# Mutating a nanobody against adenosylcobinamide kinase

A cysteine sits on a helix of adenosylcobinamide kinase from Eubacteriales, flanked by charged side chains and close to several strands. Our nanobody is modelled against this surface. Every structure and binding effect here comes from computation, so treat each as a plausible guess rather than a measurement.

Target (possibly a single domain): MILVTGGAFQGKKEYVIRQFGISTQEMTDGAECSWDELRQCRCLVHFHLFIKRMMEGGEDPSDLCEILMEENPDLIIVTNEVGYGIVPIERFEREYREKCGRICCEIAKEAEEVHRVICGIGQVIKRA

Starting nanobody: EVQLVESGGGLVQAGGSLRLSCVASGIDIEESMLAWYRQPPGNERDWVATIFDEEKDYADSVKGRFTVSRDNAKNTLYLQMNSLEPEDTATYYCWDFFHGIWGQGTLVTVSS

Predicted structure:
Amino acid sequence: MILVTGGAFQGKKEYVIRQFGISTQEMTDGAECSWDELRQCRCLVHFHLFIKRMMEGGEDPSDLCEILMEENPDLIIVTNEVGYGIVPIERFEREYREKCGRICCEIAKEAEEVHRVICGIGQVIKRA
Amino acid sequence: EVQLVESGGGLVQAGGSLRLSCVASGIDIEESMLAWYRQPPGNERDWVATIFDEEKDYADSVKGRFTVSRDNAKNTLYLQMNSLEPEDTATYYCWDFFHGIWGQGTLVTVSS
Repeated sequence: MILVTGGAFQGKKEYVIRQFGISTQEMTDGAECSWDELRQCRCLVHFHLFIKRMMEGGEDPSDLCEILMEENPDLIIVTNEVGYGIVPIERFEREYREKCGRICCEIAKEAEEVHRVICGIGQVIKRA
Repeated sequence: EVQLVESGGGLVQAGGSLRLSCVASGIDIEESMLAWYRQPPGNERDWVATIFDEEKDYADSVKGRFTVSRDNAKNTLYLQMNSLEPEDTATYYCWDFFHGIWGQGTLVTVSS
């Protein structure tokens, strides 16, 4: 499992294409994908939005790392770093930021590599 | 309120040593991946080192000279810098992955 993280608009998709030879057609969008697509895809973009969709639908995302390690252990996960910007006043948005950060930390712990992309430049900042 | 505060920077001669500290408040550093970055004058921030649980990772330019560590009881991240070179001159920042936040930075100047 590979985690690719960074702020919004840092060039993470282009980095994944260059670094791993992943085509745009091989990228599954976490904002729209089904569970079946998640289990089978090579690369999931917008992982933070998949977490958000689960929570909006009343589902608990807490087990996502365990599920993915079991069912799609070679997945390349691309996510935004949530928590930047204005502090949300709404309970849901605070809970979302907390849950997203916690789940992404669990993935970072289990990942073979964590890549962080800043201004189109990616670096491996953690190896298993 | 989540906050990271770096300290321990200063002026040191080449070959010398410094220890940087990053005190965290409002978070439990034990639960996060933490890193040190540095910004040389006039340049972009570069990754230096990462610590998560017992795992540590270093940029090639600092391997064998720098050591990252943490004290969970003090909620503090450290960077021990040995065999300093003028190229290590930079503002050093700590970074918390969980919340995506930086500290204010501490300046290290290595004179030849």

Numbering is sequential along each chain, not by an antibody scheme. The cysteine is target C105, touched by binder F52 in CDR2 and F97 and F98 in CDR3. Binder E31, D53 and E55 form salt bridges with target R102, K109 and K126, respectively. Each trial mutates the best design so far, the incumbent. Mutations always refer to the binder.

## Trial 1: F97Y/F98I

F97Y/F98I sharply diminishes predicted binding. In the incumbent, binder F97 lies against target L3, T5, C104 and C105, and F98 covers the helix from target E98 to C105. The mutant cannot be placed reliably, so we cannot tell whether the added hydroxyl or the missing ring is responsible.

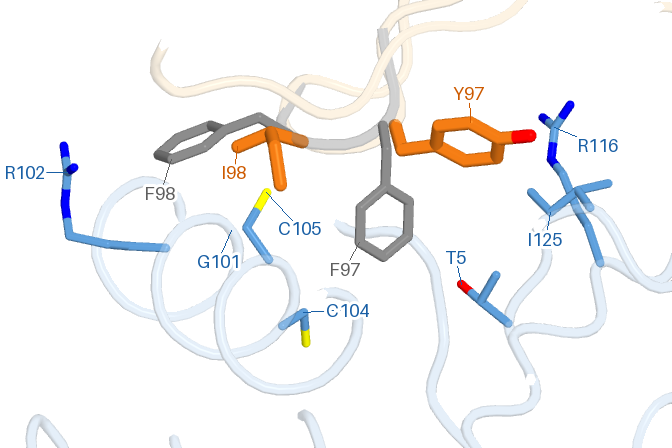
F97Y/F98I overlaid on the earlier pose near target T5, R102 and C105, with old side chains gray, new ones orange and target residues blue. Throughout, dashed lines are the polar contacts of just the one model drawn; only those that persist from model to model count as bonds in the text.

## Trial 2: F97L/G100N

Think of F97L/G100N as a predicted upgrade to binding. In CDR3, the smaller leucine keeps only target C105. Binder G100 merely grazed target Y84, whereas asparagine hydrogen-bonds to the backbone of target E81 and meets G83. That polar anchor may outweigh the lost packing. Both mutations carry forward.

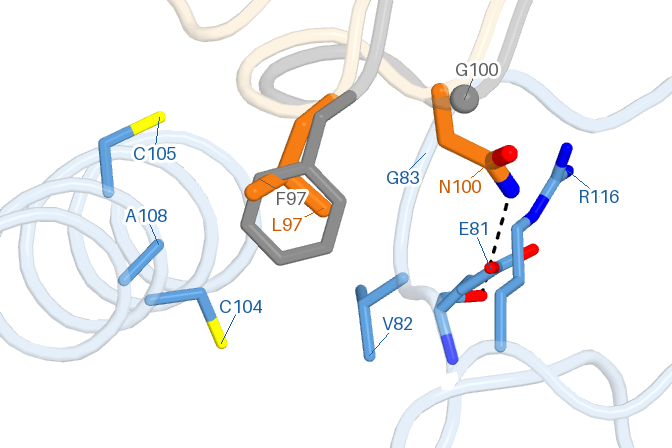
F97L/G100N near target E81, G83 and C105.

## Trial 3: F52L/D57G

My guess from the model is that F52L/D57G greatly weakens binding. Leucine keeps target A108 and K109 but loses C105 and K126. Glycine gives up binder D57's contact with target K126 and its hydrogen bond to the R127 backbone, probably loosening CDR2 from that strand.

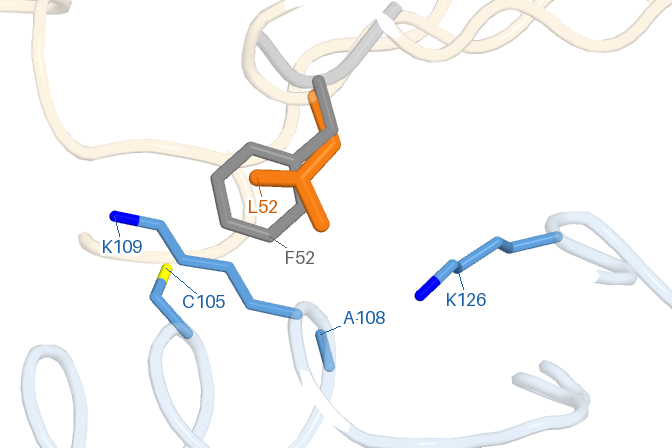
F52L near target C105, A108, K109 and K126.

## Trial 4: S32L/F52W/E55W

S32L/F52W/E55W is a large predicted loss for binding. Binder S32, in CDR1, only brushed target C105, while F52 lay between helix and strand and E55 paired with target K126. All three grow, so crowding is plausible, but there is no dependable pose to check.

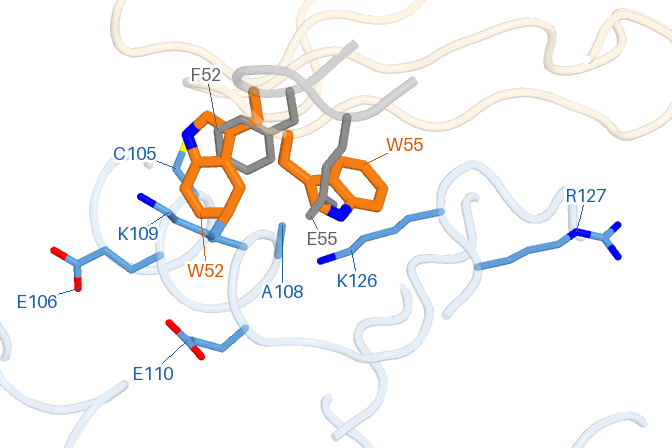
F52W/E55W near target C105, K109 and K126.

## Trial 5: E31D/F98A

E31D/F98A is modelled as a steep regression from the incumbent. In CDR1, aspartate keeps the charge but loses the salt bridge to target R102, presumably for lack of reach. Alanine scarcely meets target G101 and C105, which the ring covered. Both mutations withdraw from the same helix.

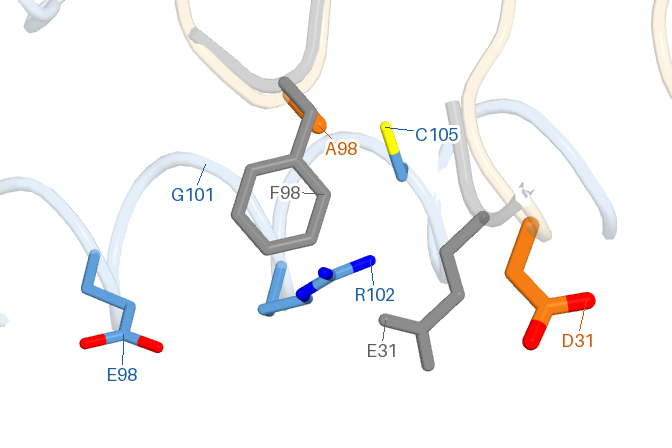
E31D/F98A near target E98, G101, R102 and C105.

## Trial 6: F52V/F98A

With F52V/F98A, expected binding decreases greatly. Both rings that lay against target C105 are removed, and no convincing pose emerges. The trial cannot apportion the damage between them.

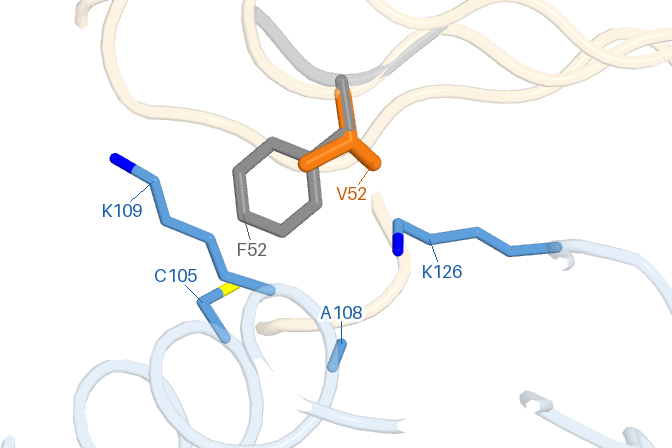
F52V overlaid on the earlier pose near target C105, A108, K109 and K126.

## Trial 7: F52V/D53G/D57F

F52V/D53G/D57F diminishes predicted binding. Valine retains target K109 and K126 but leaves C105 and A108. Glycine forfeits the salt bridge to target K109, and phenylalanine still meets K126 but cannot form the side-chain hydrogen bond to the R127 backbone. Those polar losses may explain the decline.

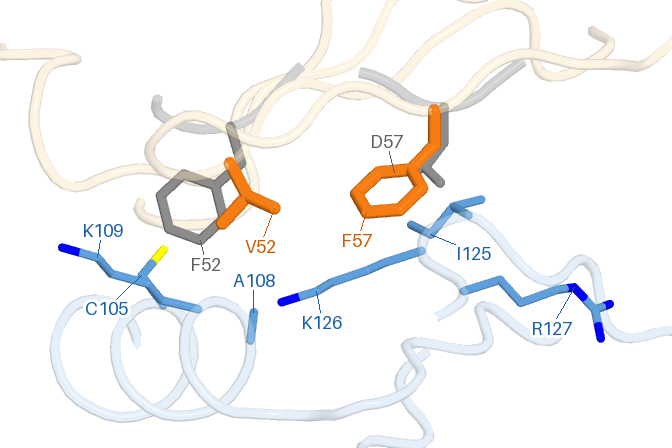
F52V/D57F near target K109, K126 and R127.

## Trial 8: F52E/L97V/F98Y

Think of F52E/L97V/F98Y as a severe predicted downgrade. All three original side chains touch target C105. Adding a charge, shortening a chain and adding a hydroxyl could each disturb that nonpolar packing, but the mutant's placement is too uncertain to say.

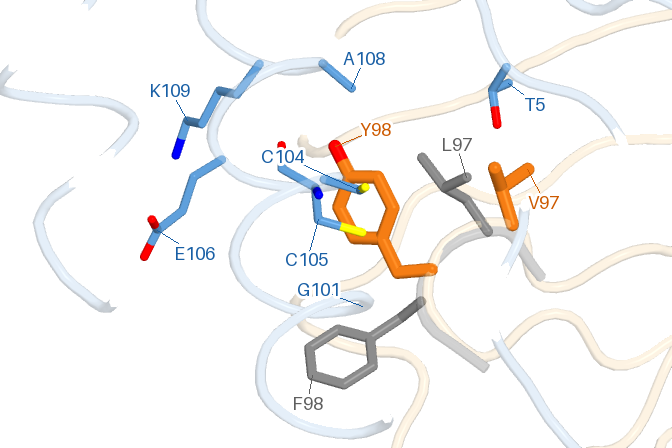
L97V/F98Y overlaid on the earlier pose near target T5, G101 and C105.

## Trial 9: F52V/N100W

My guess from the model is that F52V/N100W leaves binding about unchanged. Valine again touches target K109 and K126, while binder M33 picks up target A108 and V114. Tryptophan trades the hydrogen bond to target E81 for packing against E81 and V82. Both mutations may be tolerated, or their effects may cancel. The incumbent stays.

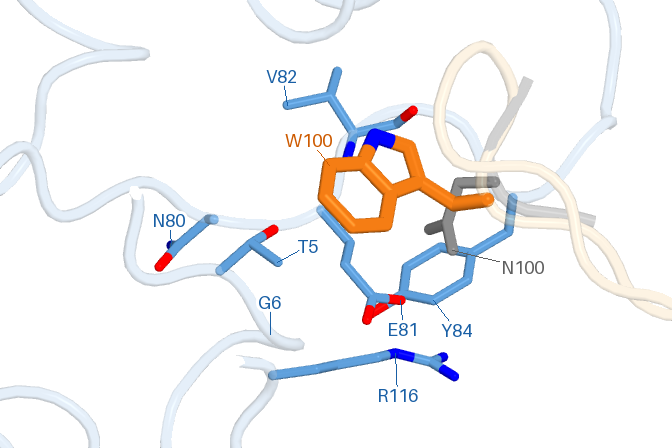
N100W near target E81, V82 and Y84.

## Trial 10: E31N/E55D

E31N/E55D is a predicted loss for binding. Neutral asparagine drops the salt bridge to target R102, and the shorter aspartate only skims target K126, where glutamate formed another. As in trial 5, keeping a charge does not preserve a bridge when the side chain shortens.

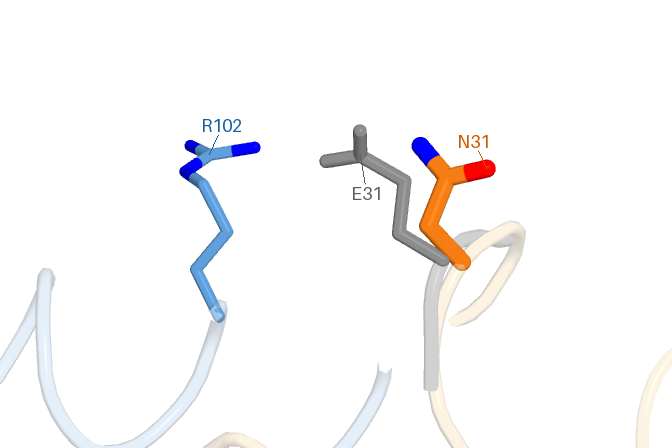
E31N near target R102.

## Trial 11: F52V/H99Y

F52V/H99Y is modelled as an improvement on the incumbent. In CDR3, binder H99 hardly reached target G83 and Y84. Tyrosine rests against target R97, hydrogen-bonds to E98 and makes a backbone-to-backbone hydrogen bond with Y84. Valine keeps the same lysine contacts as in trial 9, so the tyrosine is the likelier source of the gain. Both carry forward.

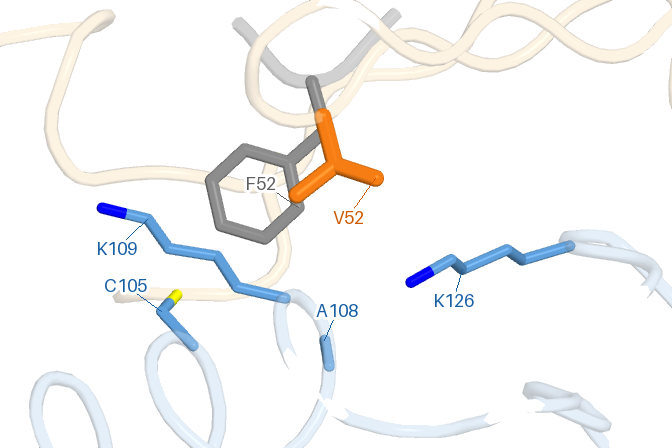
F52V near target C105, A108, K109 and K126.

## Trial 12: D57N/F98A

With D57N/F98A, expected binding decreases. Asparagine preserves the hydrogen bond to the target R127 backbone, but alanine keeps only target G101 of the ring's contacts. Binder E31 also switches from target R102 to K109. The uncovered helix seems the likelier cost.

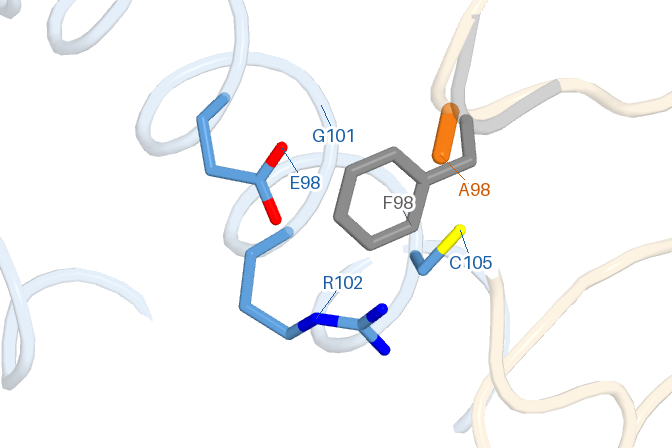
F98A near target E98, G101, R102 and C105.

## Trial 13: E55W/F98W

E55W/F98W diminishes predicted binding. W55 exchanges the salt bridge to target K126 for packing against K126 and R127. Binder W98 keeps the helix contacts and adds a hydrogen bond to the target E98 backbone, yet binder E31 loses its bridge to target R102. Extra bulk may be displacing useful polar contacts.

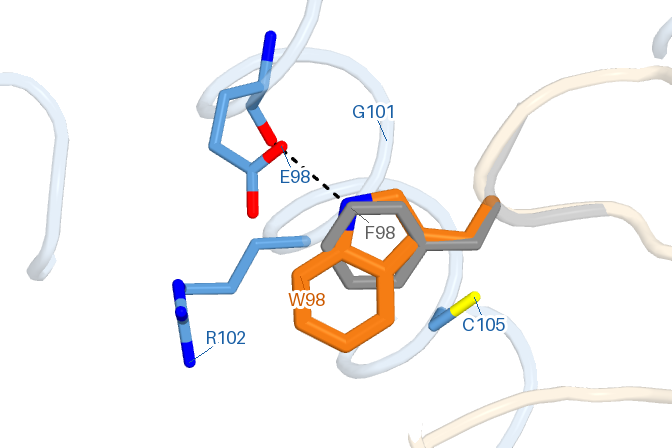
F98W near target E98, G101, R102 and C105.

## Trial 14: V52I/F98A

Think of V52I/F98A as a major predicted downgrade. Isoleucine adds target A108 to the lysine contacts, but alanine again touches only G101. Binder E31 swaps target R102 for K109, and binder N100 loses its hydrogen bond to target E81, suggesting a shift that spreads beyond the missing ring.

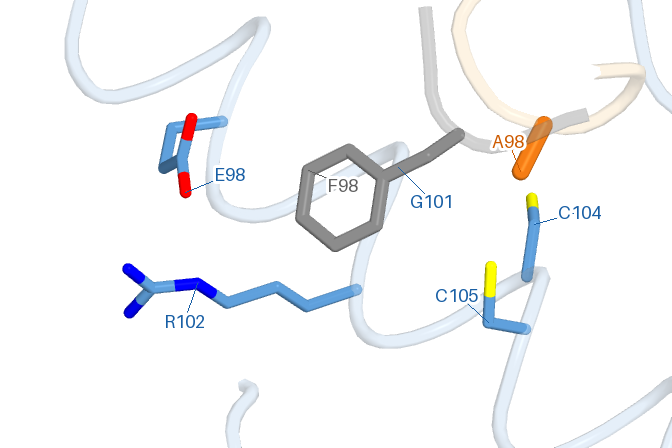
F98A near target G101, R102, C104 and C105.

## Trial 15: M33L/E55Q/D57N

My guess from the model is that M33L/E55Q/D57N strengthens binding. In CDR1, leucine keeps methionine's nonpolar contacts with target A108, V114 and I125. Glutamine gives up the salt bridge to target K126 but still lies against it, and joins N57 in hydrogen-bonding to the R127 backbone. Amides may suit this backbone because they can both donate and accept hydrogen bonds, though no mutation is tested alone. All three carry forward.

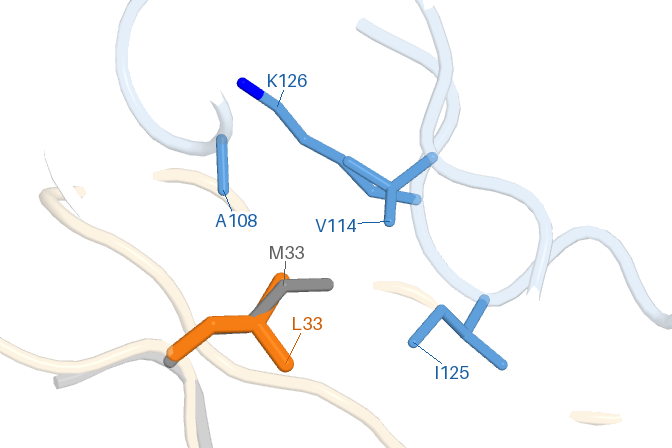
M33L near target A108, V114 and I125.

## Trial 16: N57F/F98L

N57F/F98L is a predicted loss for binding. Phenylalanine touches target K126 and R127 but loses the backbone hydrogen bond. Leucine keeps target G101, R102 and C105 without reaching E98, and binder L33 slips off target A108 and I125. Both the strand and helix contacts appear to suffer.

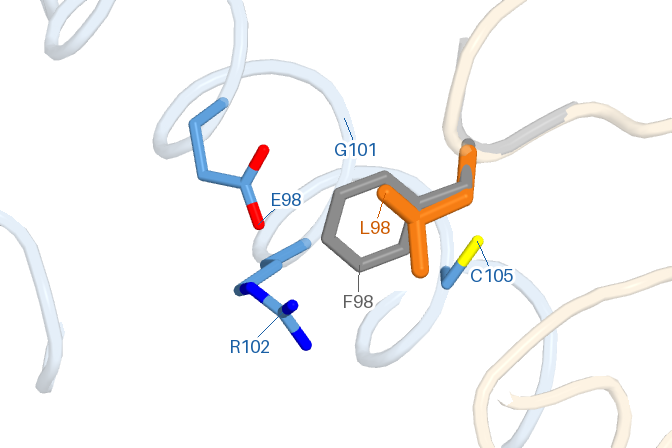
F98L near target E98, G101, R102 and C105.

## What the target wants

The best design comes from trial 15 and carries M33L/F52V/E55Q/D57N/F97L/H99Y/G100N. It is predicted to bind far better than the start, with a confidently modelled interface.

Final nanobody: EVQLVESGGGLVQAGGSLRLSCVASGIDIEESLLAWYRQPPGNERDWVATIVDEQKNYADSVKGRFTVSRDNAKNTLYLQMNSLEPEDTATYYCWDLFYNIWGQGTLVTVSS

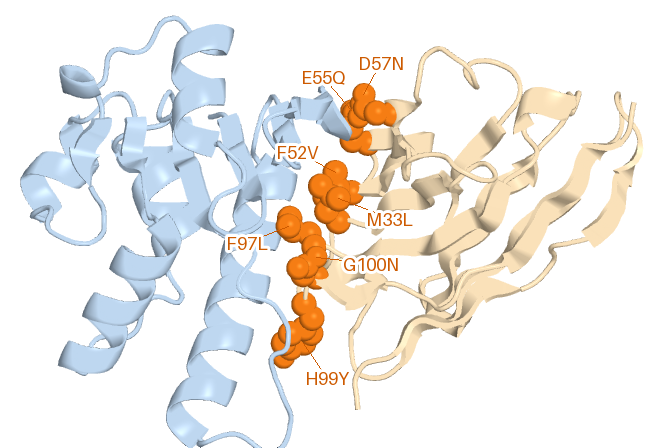
The final complex, with the target pale blue, the binder pale orange and side chains that differ from the start as orange spheres.

Along the target helix, the predictions favor phenylalanine at binder position 98 and a glutamate at 31 that reaches target R102. Every variant replacing either fares worse, though always alongside other mutations. Moderate nonpolar side chains suffice nearby: binder L97 against target C104 and C105, L33 against A108, V114 and I125, and V52 against K109 and K126.

At the edges, they favor hydrogen bonding. Binder Y99 engages target Y84 and E98, binder N100 ends up bonded to target R116, and amides at binder 55 and 57 hold the target R127 backbone. Binder Y37, W47, T50, W95 and W102, never mutated, supply contacts around target R116 and I125.

The predictions argue against shortening binder E31, stripping the ring from F98, or putting bulky aromatics at 55 and 57.